The surface this binder covers is mostly a long helical face of the target, where small and hydrophobic side chains alternate with charged ones, along with a stretch of loop near the C-terminus. The target is a phage tail assembly chaperone-like domain-containing protein from Gammaproteobacteria, and the binder is a 94-residue minibinder that meets it with two helices.

Target sequence: METQSFAYDENDLVTQSRWAEVRAIRDAKLSGADALMNLAMDSGLETVAIAEYRQALRNIPQTYNQPDDVVWPQKPLLPQASA

Starting binder: QIKRLKKILSFFKSKIIYALKKMEPLEEIKDEIKEEAEENGEESVELKELLIELEEIEAILKTYVAAIVPIMKQLLKKIVEQAKKSGKSKKKKQ

All structures and binding outcomes here are computed, not measured. Each variant is built on the incumbent, the best design so far, and compared with it. Edited positions always belong to the binder.

## Variant 1: positions 4 and 56

The edits are Arg4 to His and Glu56 to Gln. Arg4, in the first helix, forms a salt bridge with target Glu10. Glu56, in the second, pairs with target Lys29 and Lys75 and rests against Ala28. With both edits in place, predicted binding falls.

No reliable bound arrangement emerges, so the new contacts are unknown. Losing charge pairs at two distant sites is a plausible cause, though neither edit can be singled out.

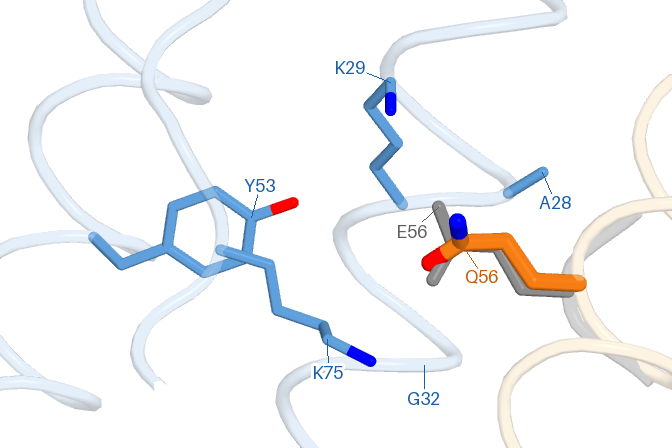
Glu56 to Gln near target Ala28, Lys29 and Lys75, with the old side chain gray, the new one orange and the target's residues blue. Here and below, any dashes link polar atoms that lie close in one sampled model; a bond that most other predictions lack is treated as absent in the text.

## Variant 2: position 64

Tyr64 to Lys replaces a second-helix ring that lies against target Glu21 and hydrogen bonds to it. The likely effect is that binding gets neither stronger nor weaker, and the incumbent stays.

Lys64 settles against target Ile25 instead of pairing with Glu21, and binder Glu56 loses touch with target Ala28. The tyrosine's hydrogen bond appears dispensable.

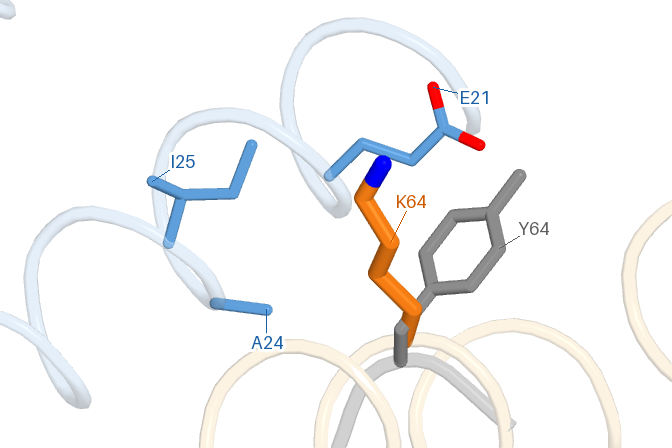
Tyr64 to Lys beside target Glu21, Ala24 and Ile25.

## Variant 3: positions 12, 56 and 78

This variant combines Phe12 to Leu, Glu56 to Asp and Lys78 to Arg. Phe12 sits on target Ser17, Glu56 bridges the two target lysines, and Lys78 only grazes target Leu13. Together, the edits are predicted to be detrimental to binding.

The complex cannot be modelled with confidence. Asp keeps the charge but is one carbon shorter and may not reach the lysines, although the other edits could equally be responsible.

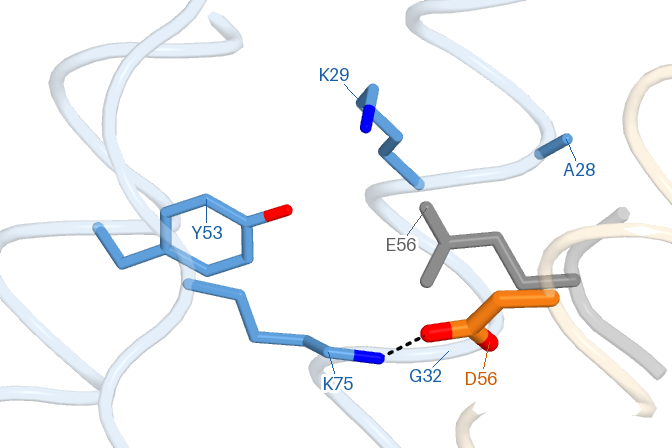
Glu56 to Asp near target Ala28, Lys29 and Lys75.

## Variant 4: position 68

Ile68 to Met changes a second-helix residue resting on target Ser17. For this variant, the predicted strength of binding persists, and the edit is not kept.

Met68 covers the same serine, while binder Tyr64 loses its hydrogen bond to target Glu21. The site seems to accept more than one hydrophobic shape.

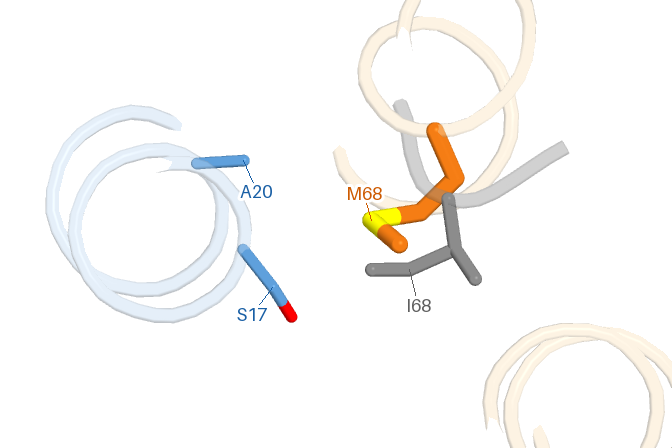
Ile68 to Met beside target Ser17 and Ala20.

## Variant 5: position 60

Ile60 to Ala trims a side chain in the middle of the second helix, where it presses on target Ile25 and Ala28. With this edit in place, predicted binding rises, giving a new incumbent.

Ala60 just brushes target Ala24, Ile25 and Ala28. Binder Glu56 loses its bridge to target Lys29, and binder Tyr64 its hydrogen bond to target Glu21, so the contacts do not explain the gain. Perhaps alanine, which favors helices and takes little room, lets the two chains sit together more comfortably.

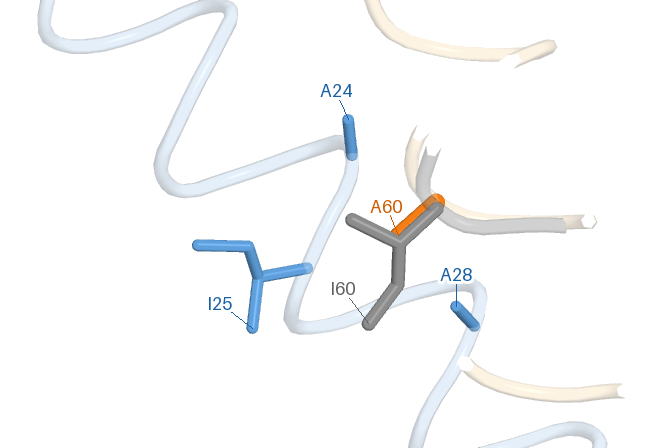
Ile60 to Ala facing target Ala24, Ile25 and Ala28.

## Variant 6: positions 4 and 71

Arg4 to Asn comes with Ile71 to Ser. Arg4 pairs with target Glu10, and Ile71 now covers target Leu13, Gln16 and Ser17. The likely effect is that binding gets weaker.

Asn4 hardly reaches Glu10, Ser71 has no lasting partner, and binder Ile68 comes off target Ser17. Losing a salt bridge, a hydrophobic anchor or both could account for the drop.

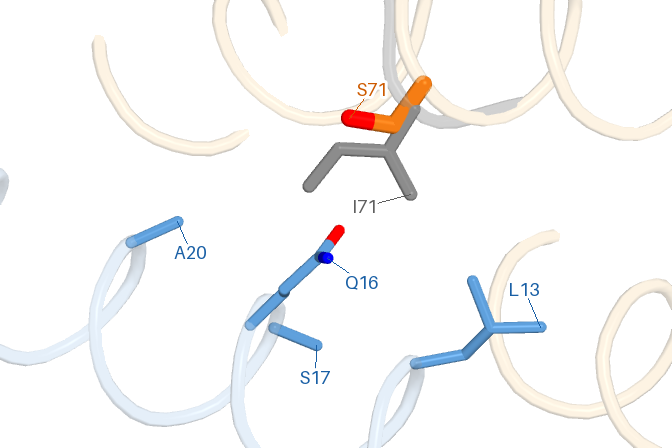
Ile71 to Ser near target Leu13, Gln16 and Ser17.

## Variant 7: positions 49 and 68

The edits are Glu49 to Met and Ile68 to Leu. Glu49, early in the second helix, lies against target Leu78 and hydrogen bonds to its backbone, while Ile68 rests on target Ser17. Applied to this binder, the pair is predicted to be beneficial, and both edits carry forward.

Met49 gives up the hydrogen bond but touches target Leu36, Leu77 and Leu78. Leu68 stays on Ser17, and binder Ala60 now nestles against target Ile25. A flexible nonpolar chain plausibly suits a leucine cluster better than a carboxylate, but the edits are not tested separately.

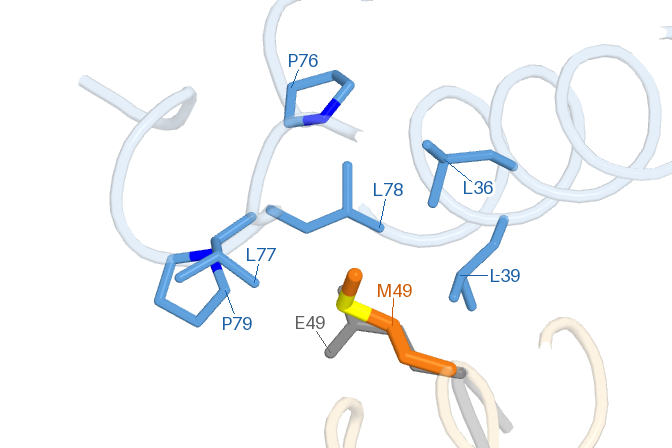
Glu49 to Met among target Leu36, Leu77 and Leu78.

## Variant 8: positions 67 and 78

Ala67 to His accompanies Lys78 to Val. Ala67 skims target Ala20, while Lys78 now pairs with target Asp9 and leans on Leu13. For this variant, the expected strength of binding shrinks.

His67 makes fuller contact with Ala20, but Val78 has no stable partner and binder Leu5 leaves target Glu10. Valine may be too short, or histidine may crowd the interface.

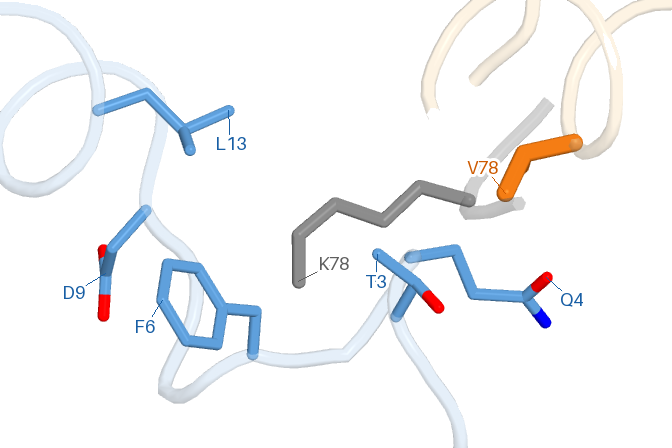
Lys78 to Val near target Asp9 and Leu13.

## Variant 9: position 82

Gln82 to Phe alters a residue late in the second helix with no lasting target contact. With it in place, predicted binding stays level, so the incumbent stands.

Phe82 reaches target Phe6. That contact is at the edge of the interface, where it may be too exposed to add much.

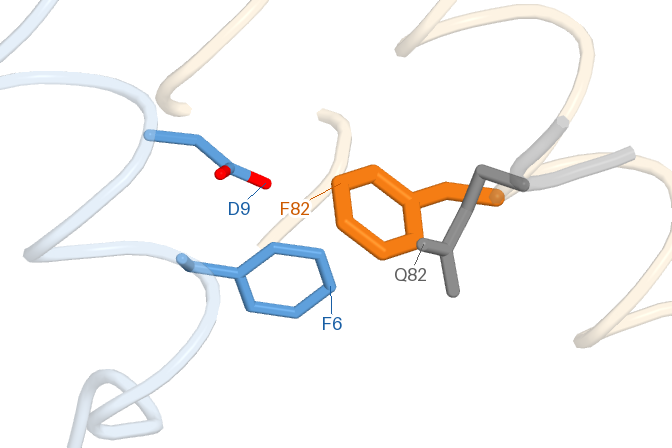
Gln82 to Phe near target Phe6 and Asp9.

## Variant 10: position 75

Leu75 to Met swaps a second-helix residue that sits against target Leu13. The likely effect is that binding gets weaker.

Met75 still meets Leu13, but binder Gln74 no longer does. The longer side chain may disturb how its neighbors fit around that leucine.

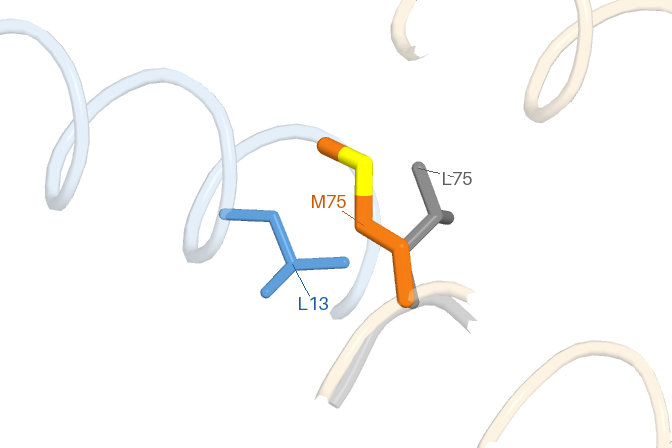
Leu75 to Met against target Leu13.

## Variant 11: positions 45 and 78

Val45 to Ile and Lys78 to Met lie toward opposite ends of the second helix. Val45 touches target Leu78, while the binder's Lys78 pairs with target Asp9 and contacts Leu13. The combination is predicted to be beneficial for binding and becomes the incumbent.

Ile45 stays on target Leu78, and Met78 lies along target Asp9 and Glu10. Extra nonpolar surface at either end could explain the gain. The salt bridge to Asp9 is apparently expendable, and methionine retains the reach that valine lacks.

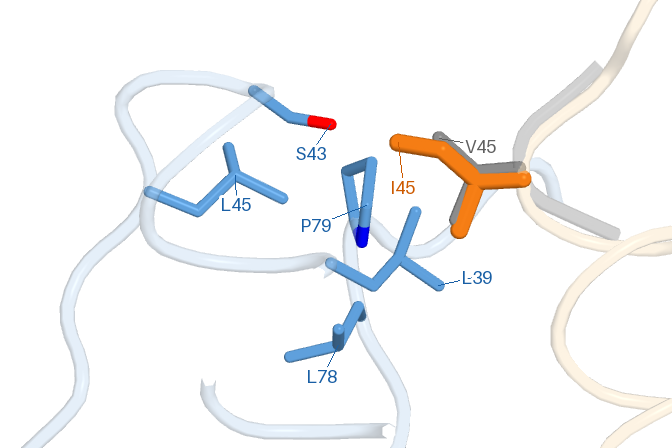
Val45 to Ile near target Leu39, Leu45 and Leu78.

## Variant 12: positions 1, 48 and 53

The edits are Gln1 to Phe, Lys48 to Glu and Glu53 to Gln. Gln1, at the binder's tip, grazes target Thr3. In the second helix, Lys48 lies on target Leu39 and Glu53 pairs with target Lys75. For this variant, the predicted strength of binding shrinks sharply.

Phe1 finds target Phe6, Glu48 stays on Leu39, and Gln53 scarcely meets Lys75. The weakened link to Lys75 and the charge reversal at 48 are both suspects, but the contacts do not clearly account for so large a loss.

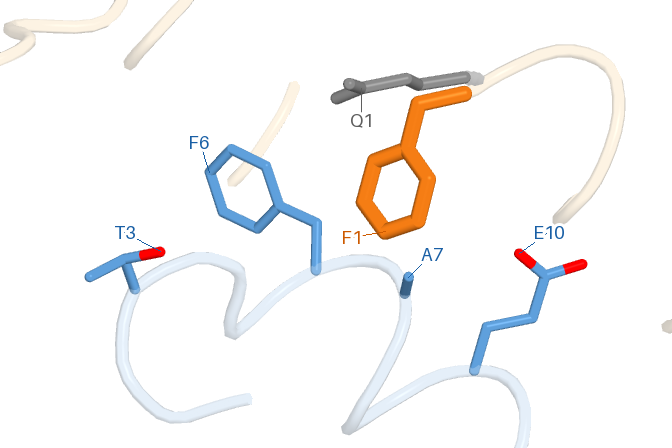
Gln1 to Phe near target Thr3, Phe6 and Glu10.

## Variant 13: positions 4 and 71

Arg4 to Tyr is paired with Ile71 to Ala. Arg4 holds its salt bridge to target Glu10, and Ile71 spans target Leu13, Gln16 and Ser17. With these edits in place, predicted binding falls steeply.

Tyr4 lies against Glu10 without a charge to pair, and Ala71 loses hold of the target. As in variant 6, the salt bridge and the hydrophobic contact go together, so their shares are unknown.

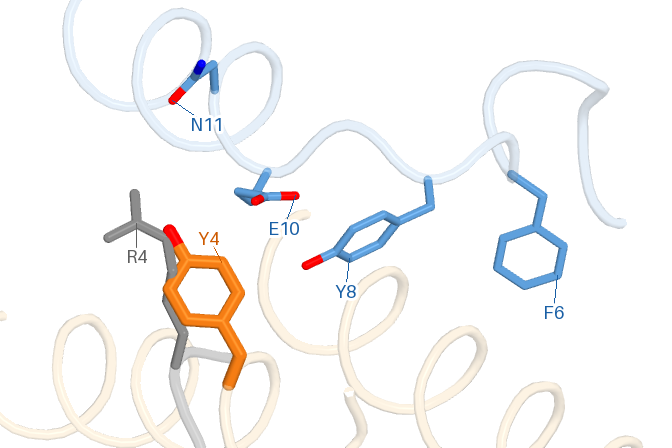
Arg4 to Tyr near target Phe6, Glu10 and Asn11.

## Variant 14: positions 53, 64 and 75

The edits are Glu53 to Ser, Tyr64 to Phe and Leu75 to Thr. Glu53 pairs with target Lys75, Tyr64 covers target Ala20 and Glu21, and Leu75 meets target Leu13. The likely effect is that binding gets stronger, and all three join the incumbent.

Ser53 hydrogen bonds to Lys75, while Phe64 and Thr75 keep their predecessors' partners. Binder Ala59, Ile71 and Met78 lose contact with target Ala28, Leu13 and Glu10 respectively, so the gain has no obvious source. A compact residue at 75 may fit better, consistent with the methionine result, but no edit is isolated.

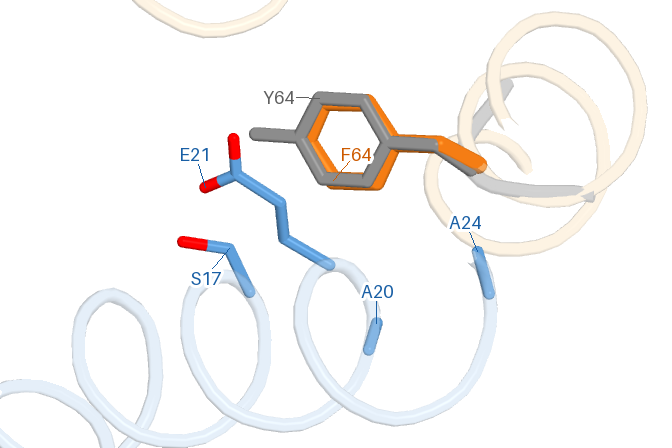
Tyr64 to Phe over target Ala20 and Glu21.

## Variant 15: positions 1 and 69

Gln1 to Ser comes with Val69 to Ile. Gln1 now brushes target Glu10, and Val69, in the second helix, has no regular target partner. The pair is predicted to be neutral for binding and is not kept.

Ser1 makes a backbone hydrogen bond to Glu10, while Ile69 stays out of the interface. A bond from a mobile chain end probably contributes little.

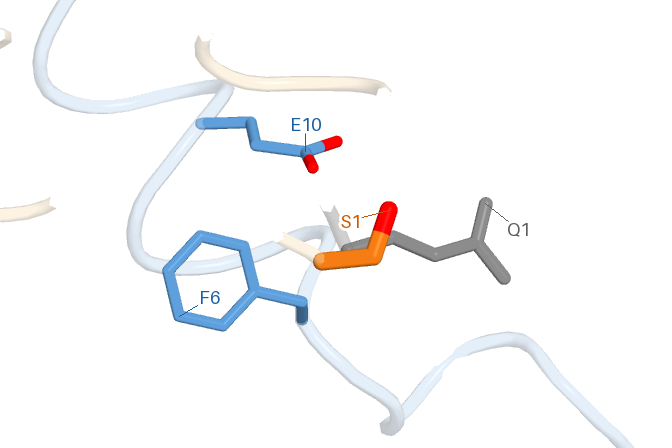
Gln1 to Ser near target Phe6 and Glu10.

## Variant 16: positions 1 and 7

Gln1 to Ser returns, with Lys7 to Glu. Gln1 lightly touches target Glu10, and Lys7, in the first helix, makes no consistent target contact. For this variant, the computed strength of binding persists, leaving the incumbent in place.

The same backbone bond forms, and Glu7 stays clear of the target, which likely explains why reversing its charge is tolerated.

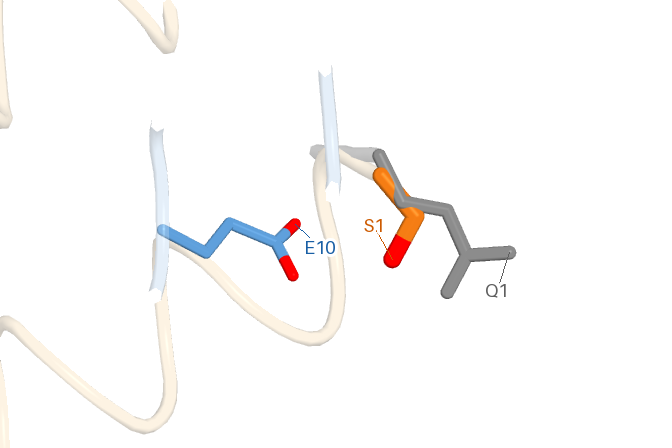
Gln1 to Ser beside target Glu10.

## Variant 17: positions 9, 31 and 49

The edits are Leu9 to Ala, Asp31 to Asn and Met49 to Gln. The first two residues lie in the first helix without lasting target contacts, while Met49 touches target Leu36 and Leu78. With all three in place, predicted binding falls.

Gln49 keeps both leucines and hydrogen bonds to the Leu78 backbone. Binder Ile52 picks up target Leu39, and binder Glu56 shifts from target Gly32 toward Ala28 and Lys29. Ala9 and Asn31 remain off the target. Little here explains a loss, though trimming Leu9 might loosen the binder's own fold.

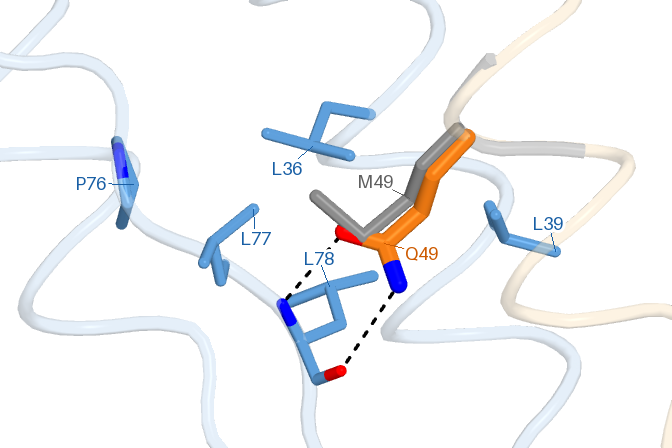
Met49 to Gln near target Leu36, Leu77 and Leu78.

## Variant 18: positions 42 and 49

Glu42 to Ser accompanies Met49 to Gln. Glu42 sits in a binder loop with no steady partner, and Met49 contacts target Leu36 and Leu78. The likely effect is that binding gets neither stronger nor weaker, and the incumbent stays.

Ser42 remains unengaged. Gln49 trades Leu36 for the backbone bond to Leu78, and binder Glu56 shifts as before. Glutamine thus seems acceptable, which points to the first-helix edits as the likelier problem in variant 17.

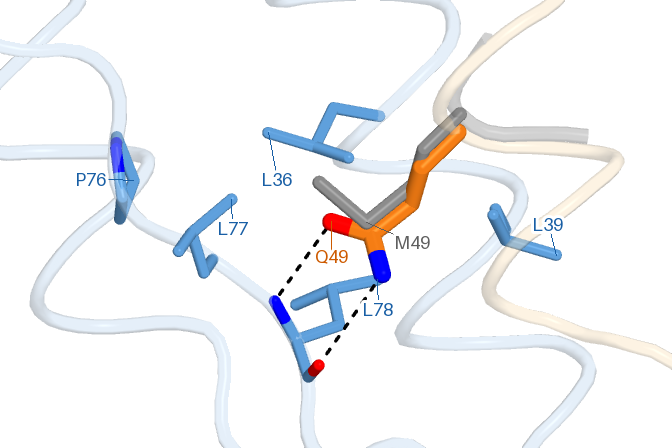
Met49 to Gln beside target Leu36, Leu39 and Leu78.

## Variant 19: positions 53 and 64

The edits are Ser53 to Tyr and Phe64 to Tyr. Ser53 hydrogen bonds to target Lys75, and Phe64 covers target Ala20 and Glu21. Applied to this binder, the pair is predicted to be detrimental to binding.

Tyr53 only grazes Lys75, Tyr64 keeps just Glu21, and binder Met49 loses target Leu36. Binder Ile52 and Glu56 rearrange as in variant 17. The bulky ring at 53 may be poorly placed to engage the lysine, but the added hydroxyl at 64 could also contribute.

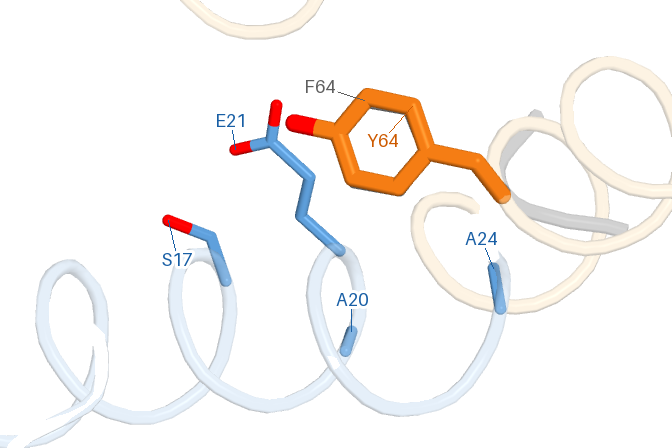
Phe64 to Tyr over target Ala20 and Glu21.

## What this target wants

The best design overall is variant 14, which carries Ile45, Met49, Ser53, Ala60, Phe64, Leu68, Thr75 and Met78. It is predicted to bind far better than the start, with a confidently modelled interface.

Final binder: QIKRLKKILSFFKSKIIYALKKMEPLEEIKDEIKEEAEENGEESIELKMLLISLEEIEAALKTFVAALVPIMKQTLKMIVEQAKKSGKSKKKKQ

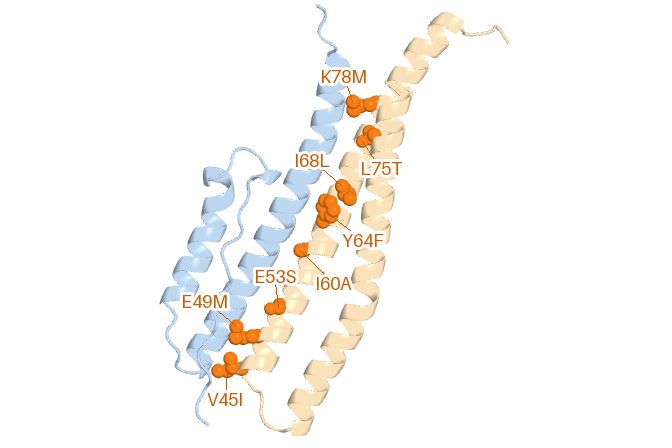
The final complex, with the target pale blue, the binder pale orange and the side chains that differ from the start as orange spheres.

The predictions favor a largely hydrophobic second helix with a few polar anchors. At one end, binder Ile45, Met49, Ile52 and the stem of Lys48 cover target Leu36, Leu39 and Leu78, with glutamine also tolerated at 49. In the middle, a small residue at 60 faces target Ile25, while Phe64 and Leu68 cover target Ala20, Glu21 and Ser17. Farther along, binder Ile71 sits on target Gln16 and Ser17, and Phe12, Gln74, Thr75 and Met78 surround target Leu13.

The favored polar anchors are binder Arg4 against target Glu10, and binder Glu56 plus a hydrogen-bonding partner at 53 against target Lys75. Every variant that replaces Arg4 or Glu56, shrinks Ile71 or loosens the link from 53 is predicted to bind worse, though always alongside other edits. The predictions also argue against restoring bulk at 60 or placing methionine at 75, and they show little reward for extra contacts at the binder's ends.